Mutating a minibinder against a Sphingobacterium Toprim domain-containing protein

The surface the binder covered was an exposed β-strand, with helices and loops around it, on a Toprim domain-containing protein from Sphingobacterium. The binder had 65 residues. Every structure and outcome here is a computed prediction, and none comes from an assay.

Target sequence: MLTDTIGVIEPCMARQHLLFHTTNDLLNFCQLYPHWKDKPGQNVFTALGLSPSSSQLQELIIRFPNARLVGVFDNDIVGNVLDCKIVLWQRSKNIQFRLIQNDVTFRFKGIDFKIPAGEFSLHRFKTLTGIRSTYRTIKPKQYVSFLAMSSHTMGSL

Starting binder: MFFHIDGLYIVTAPPDSELFFPILRKIVEVLEEFRRRGRRPTARELERELKRAFPDLPYVRVERM

Backbone model:
Amino acid sequence: MLTDTIGVIEPCMARQHLLFHTTNDLLNFCQLYPHWKDKPGQNVFTALGLSPSSSQLQELIIRFPNARLVGVFDNDIVGNVLDCKIVLWQRSKNIQFRLIQNDVTFRFKGIDFKIPAGEFSLHRFKTLTGIRSTYRTIKPKQYVSFLAMSSHTMGSL
Amino acid sequence: MFFHIDGLYIVTAPPDSELFFPILRKIVEVLEEFRRRGRRPTARELERELKRAFPDLPYVRVERM
């Protein structure tokens, strides 16, 4: 068992849980925003891997039950759909999203939705479905991806 | 502090901001070394490598999900 007395924090005491696709995304983000490492006992950092799953997320929620989920994914179709999937997985729901002729389609509570890919986002999804969640996101400002943002702002290759 | 890596490993280490990048870089380095050998380390192997690299840590723990 781990205690605060020796500088170890229990999983239940974590307050923020940051989610990334890969370990490189995690590294790049924390180089861009180093303050996240300054409270290392309060923050959990997860690289989900190539194929995030509902069971993976549920296991993480059980392990870190008091940590607010923060999705750190790119501002593209894949990242925005994943944000929606995570919100659904938090509620033990699983919905299939499809990209058909530049439209994102899904079915929720018996209603079919069809949204142009360029307009699809977690915000739009929440508006259409009425779903509320404490899930937060951090998106790259002025860039399609955090990698593009890091390359531009760092000036290093 | 807690790292969940590749959906496979949870690494628990002291909450020291000065150790954040060194530990994370070492994790990546170890995983890459094993990948070149054609496999992934066990949780025990990764833990052993971290303890070797950071012998002054009061603890470091690796477990599989």
């Amino acid at each position: 068992m781990l205690t605060d007395t020796i500088g170890v924090i229990e999983p239940c005491m974590a307050r923020q849980h940051l989610l990334f696709h890969t370990t490189n995304d995690l590294l790049n983000f924390c180089q861009l925003y180093p303050h996240w490492k300054d409270k290392p006992g309060q923050n959990v950092f997860t690289a989900l891997g190539l194929s995030p799953s509902s069971s993976q997320l549920q296991e993480l929620i059980i392990r870190f039950p008091n940590a607010r989920l923060v999705g750190v994914f790119d501002n593209d179709i894949v990242g925005n759909v994943l944000d929606c999937k995570i919100v659904l997985w938090q509620r033990s729901k699983n919905i299939q999203f499809r990209l058909i002729q530049n439209d994102v389609t899904f079915r929720f509570k018996g209603i079919d939705f069809k949204i142009p890919a360029g307009e699809f986002s977690l915000h739009r999804f929440k508006t259409l479905t009425g779903i509320r969640s404490t899930y937060r996101t951090i998106k790259p400002k002025q860039y399609v991806s955090f990698l593009a943002m890091s390359s531009h702002t760092m000036g290093s290759l | 502090m807690f790292f969940h890596i590749d959906g496979l490993y949870i690494v628990t280490a002291p909450p020291d901001s000065e150790l954040f990048f060194p530990i994370l870089r070492k994790i990546v380095e170890v995983l890459e070394e094993f990948r070149r050998r054609g496999r992934r380390p066990t949780a025990r192997e990764l833990e052993r490598e971290l303890k070797r690299a950071f012998p002054d840590l009061p603890y470091v723990r690796v477990e599989r999900m």

At the start, the binder's first strand and the following loop made backbone hydrogen bonds to target Phe45 and Ala47. Its first helix lay against the target helix carrying Thr23, Leu27 and Cys30, while its C-terminal end reached target Glu59, Leu60 and Arg63. A script chose the mutations, applying them at each step to the best design so far.

Step 1. With leucine in place of Met65, predicted affinity declined. The binder's last residue had rested against target Glu59 and Leu60. The variant could not be placed with confidence, so its contacts are unknown, but a shorter, branched side chain may have fitted that helix less well than flexible methionine.

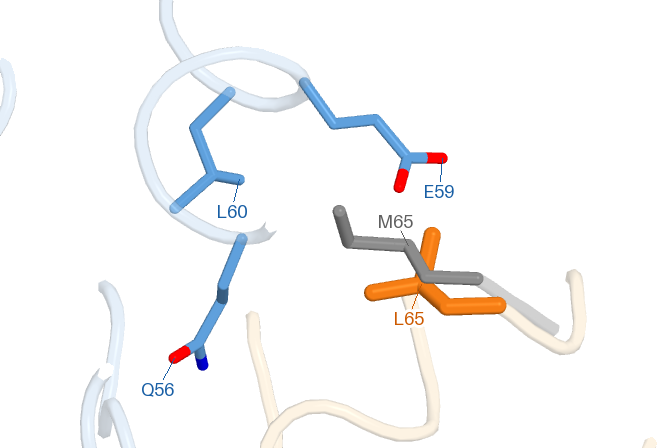
Leucine in place of Met65, overlaid on the earlier pose near target Gln56, Glu59 and Leu60, with the old side chain gray, the new one orange and target residues blue. The close-ups each come from a single predicted structure, whose polar contacts are dashed; some don't hold up in repeat predictions, and the text doesn't count them.

Step 2. Isoleucine in place of Met1, together with tyrosine in place of Phe20, made a looser predicted partner. Met1 had touched target Pro40, and Phe20 had sat among target Cys30, Lys37 and Phe45. No reliable pose emerged, and the cost cannot be divided between the added branch and the added hydroxyl.

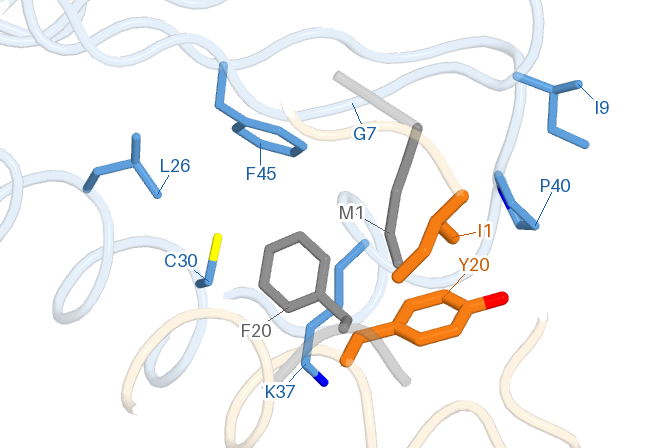
Isoleucine in place of Met1 and tyrosine in place of Phe20, with target Cys30, Lys37, Pro40 and Phe45.

Step 3. The interface with tyrosine in place of Phe2 was predicted to be worse than that of the best design so far. Phe2 had hydrogen-bonded through its backbone to target Phe45 and nestled among target Ile9, Glu10, Pro11, Val44 and Phe64. The variant's placement was uncertain, but this largely nonpolar site may have offered a hydroxyl neither room nor a partner.

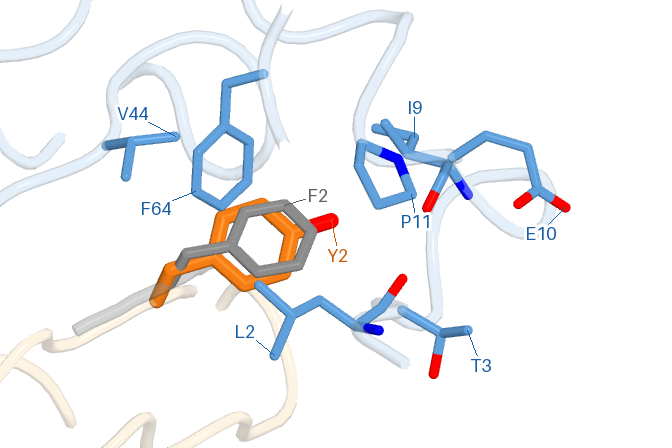
Tyrosine in place of Phe2, with target Ile9, Glu10, Pro11, Val44 and Phe64.

Step 4. For the variant with threonine in place of Pro15, computed affinity fell. This loop proline had leaned on target Gly7 and Pro40. The model settled on no dependable arrangement, perhaps because threonine made the loop both more flexible and more polar.

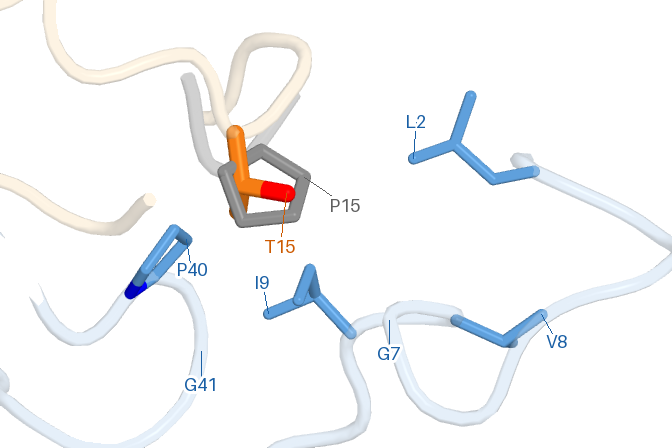
Threonine in place of Pro15, near target Gly7, Ile9 and Pro40.

Step 5. Given lysine in place of Leu24, the binder was expected to hold the target more loosely. Leu24, on the first helix, had met target Thr23 and Leu27. Lysine gave no trustworthy pose, and the likely problem was putting a charge into a hydrophobic contact between helices.

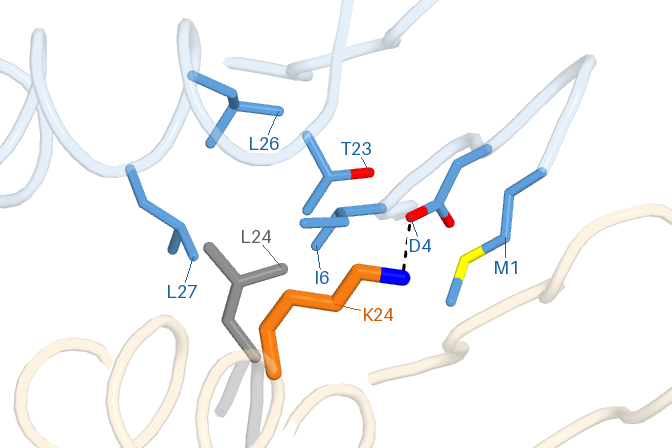
Lysine in place of Leu24, with target Thr23, Leu26 and Leu27.

Step 6. Methionine in place of Phe20 gave a poorer predicted interface, and the complex was left unresolved. Methionine is also hydrophobic, so the site formed by target Cys30, Lys37 and Phe45 seemed to need the shape of the flat ring too.

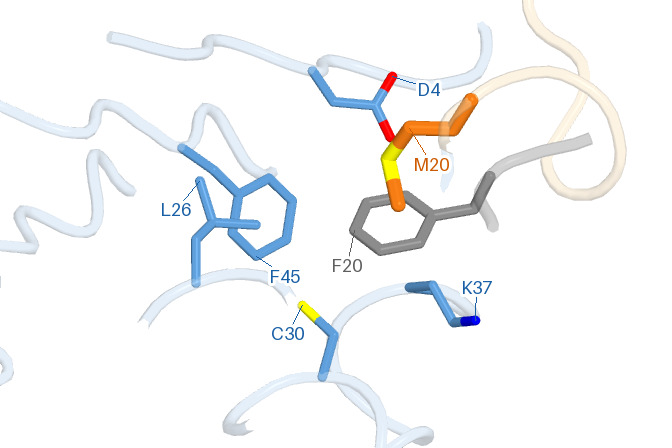
Methionine in place of Phe20, with target Cys30, Lys37 and Phe45.

Step 7. With serine in place of Pro15, modelled affinity dropped, and the binder's position was again uncertain. Serine lacks threonine's branch yet also lost, which suggested that what mattered beside target Gly7 and Pro40 was proline's rigid, nonpolar ring.

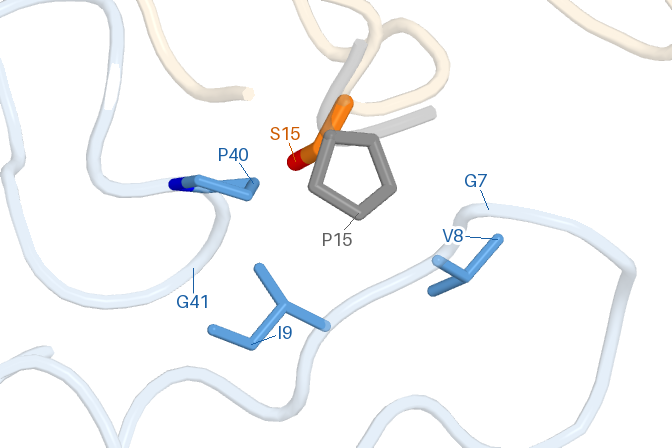
Serine in place of Pro15, near target Gly7, Ile9 and Pro40.

Step 8. Proline in place of Ser17, along with arginine in place of Lys51, made a tighter predicted partner, and both were carried forward. Ser17 had only grazed target Lys37, Asp38 and Pro40, whereas proline settled against the last two. Position 51, on the second helix, had no consistent target contact before or after. Elsewhere, binder Ile5 reached target Thr23 and binder Tyr9 reached target Arg63 and Phe64, while binder Tyr59 lost its hydrogen bond and packing with target Gly7. Proline is often comfortable near the start of a helix and may have helped, but neither mutation was tried alone.

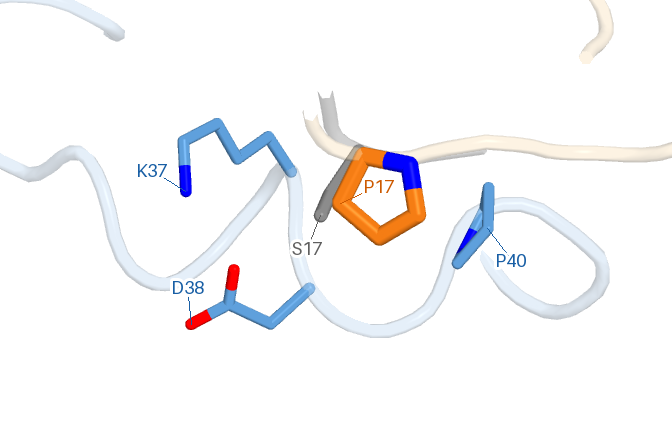
Proline in place of Ser17, with target Lys37, Asp38 and Pro40.

Step 9. Leucine in place of Met65, tried on this updated design, was predicted to worsen the interface. Methionine had by now been touching target Arg63 as well as Glu59 and Leu60. Leucine once more yielded no convincing pose, consistent with a need for methionine's reach.

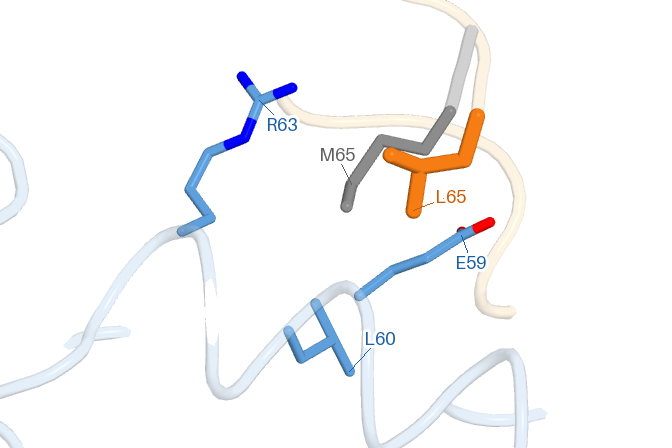
Leucine in place of Met65, overlaid on the earlier pose with target Glu59, Leu60 and Arg63.

Step 10. For proline in place of Phe20, predicted affinity fell sharply, with no credible placement. The mutation removed the ring that had met target Cys30, Lys37 and Phe45. Proline also lacks a backbone NH, so it may have distorted the helix here.

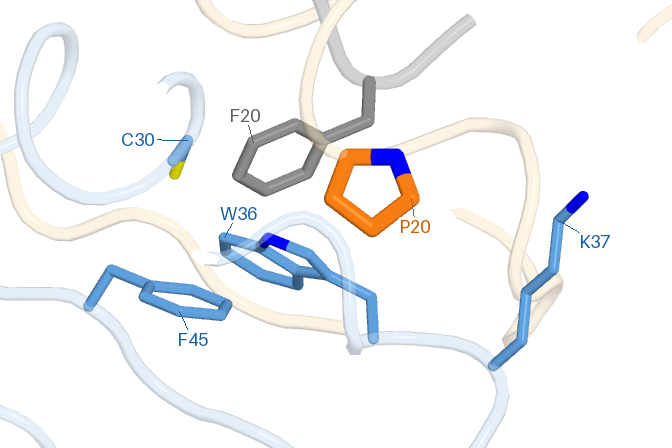
Proline in place of Phe20, with target Cys30, Trp36, Lys37 and Phe45.

Step 11. Tyrosine in place of Phe20, combined with glutamine in place of Met65, made a far looser partner in the prediction. Both added polarity, the first beside target Cys30, Lys37 and Phe45 and the second beside target Glu59, Leu60 and Arg63. That may have been costly, but the complex was not modelled reliably and neither mutation can be singled out.

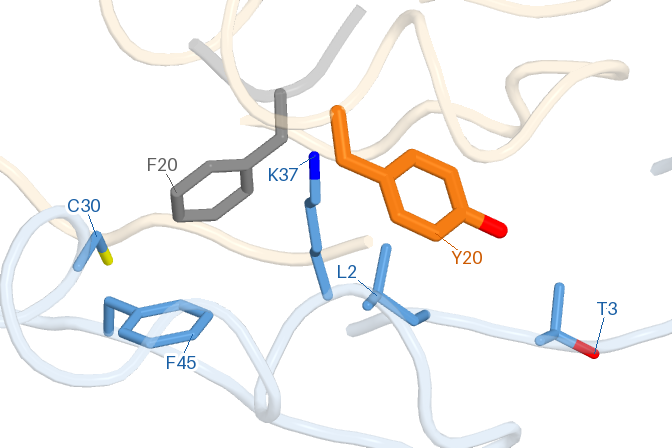
Tyrosine in place of Phe20, with target Cys30, Lys37 and Phase-neighboring Phe45.

Step 12. The interface with phenylalanine in place of Glu63 was computed to be far worse. This glutamate, on the binder's third strand, had formed a salt bridge with target Arg63. The variant's pose was unclear, but a neutral ring cannot supply that charge pairing, which probably explained the loss.

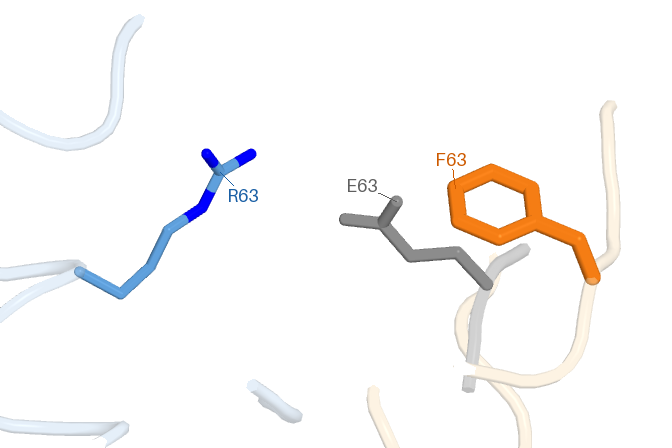
Phenylalanine in place of binder Glu63, with target Arg63.

Step 13. With methionine in place of Val28, predicted affinity improved greatly, and the mutation was kept. From the first helix, valine had reached only target Thr23, while methionine also covered target Asn24 and Leu27. Binder Arg25 gained a contact with that same leucine. The longer side chain apparently filled space between the helices, and methionine also suits a helix better than β-branched valine.

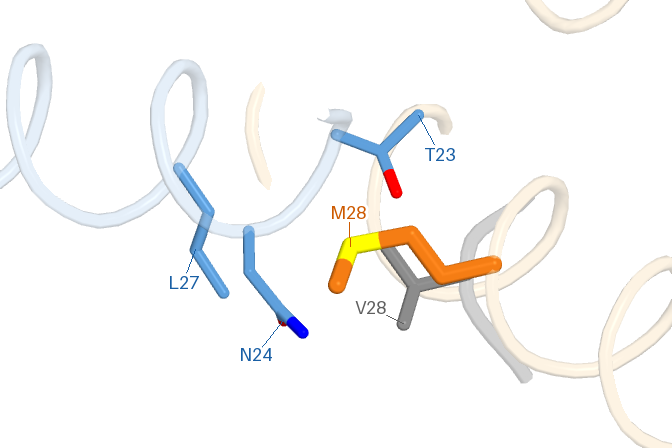
Methionine in place of Val28, with target Thr23, Asn24 and Leu27.

Step 14. Leucine in place of Pro14 was predicted to make the binder a much looser partner. The loop proline had just brushed target Ile6 and Gly7. Leucine made a backbone hydrogen bond to target Ile6 and touched target Pro40, and binder Phe3 picked up target Leu26. However, binder Pro15 lost target Pro40, and binder Pro17 lost both target Asp38 and Pro40. Pro14 may therefore have mattered by holding its neighbors in position.

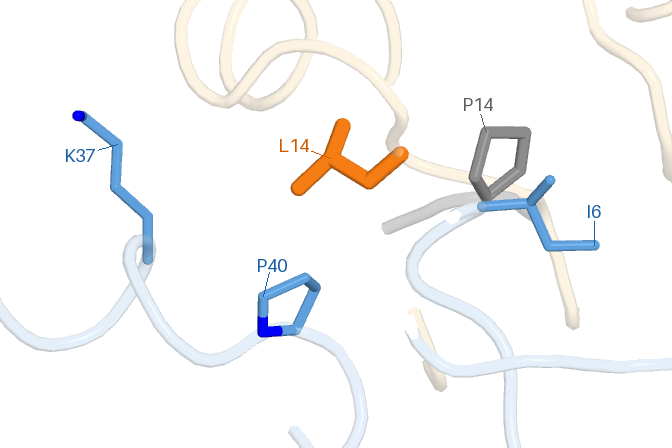
Leucine in place of Pro14, with the old binder overlaid on the new pose near target Ile6, Lys37 and Pro40.

Step 15. Tyrosine in place of Phe3 gave a much poorer predicted interface. Phe3, on the first strand, had lain against target Phe45. No firm pose was found for tyrosine, whose hydroxyl may have been hard to accommodate in that aromatic contact.

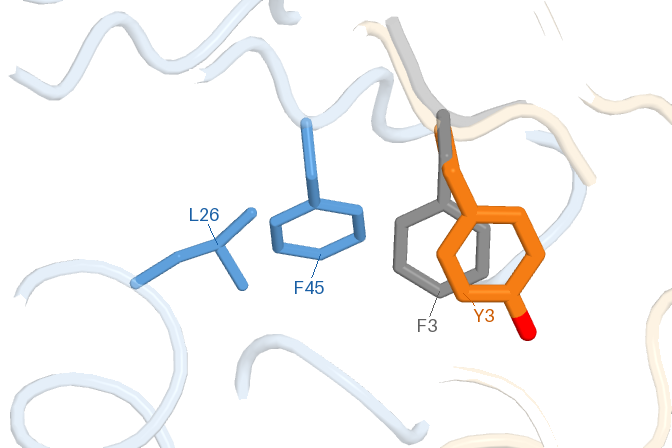
Tyrosine in place of Phe3, overlaid on the earlier pose with target Leu26 and Phe45.

Step 16. For valine in place of His4, modelled affinity improved, and the mutation was retained. Valine kept histidine's backbone hydrogen bonds to target Phe45 and Ala47 and its packing against target Thr46 and Leu60. Binder Asp6 and Gly7 regained their backbone bonds to target Ala47, and binder Gly7 added one to target Leu48. Binder Ile5 and Tyr9 gave up the contacts from step 8. Valine favors β-strands, so it may have steadied the pairing.

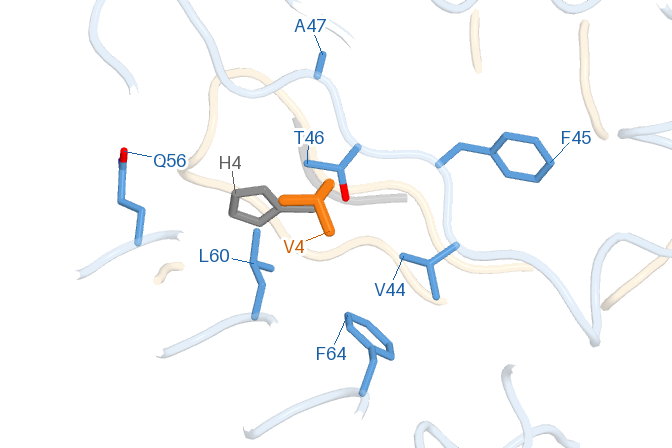
Valine in place of His4, with target Phe45, Thr46, Ala47 and Leu60.

The best design overall carried valine in place of His4, proline in place of Ser17, methionine in place of Val28 and arginine in place of Lys51. It was predicted to bind far better than the starting design, with a confidently modelled interface.

Final binder: MFFVIDGLYIVTAPPDPELFFPILRKIMEVLEEFRRRGRRPTARELERELRRAFPDLPYVRVERM

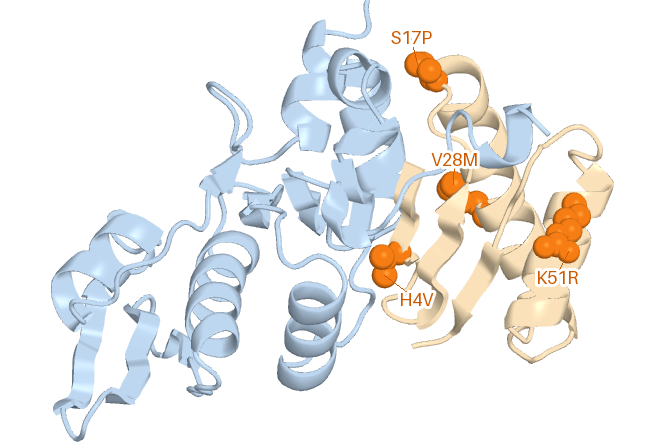
The whole final complex, with the target pale blue, the binder pale orange and the side chains that differ from the start as orange spheres.

For this target, the predictions favored a binder strand and loop hydrogen-bonded to the backbone of target Phe45, Ala47 and Leu48, with plain phenylalanines at binder positions 2 and 3 and strand-friendly valine at 4. On the binder's first helix, they favored phenylalanine at 20, hydrophobic leucine at 24 and a long methionine at 28, reaching target Thr23, Asn24 and Leu27. Around target Gly7 and Pro40, they favored prolines at binder positions 14 and 15, and probably 17, though that one arrived together with Arg51. At the C-terminus, they favored an acidic side chain facing target Arg63 and methionine against target Leu60. They argued against adding hydroxyls to the interface phenylalanines, putting a positive charge at 24, freeing the proline loop or giving up the salt bridge.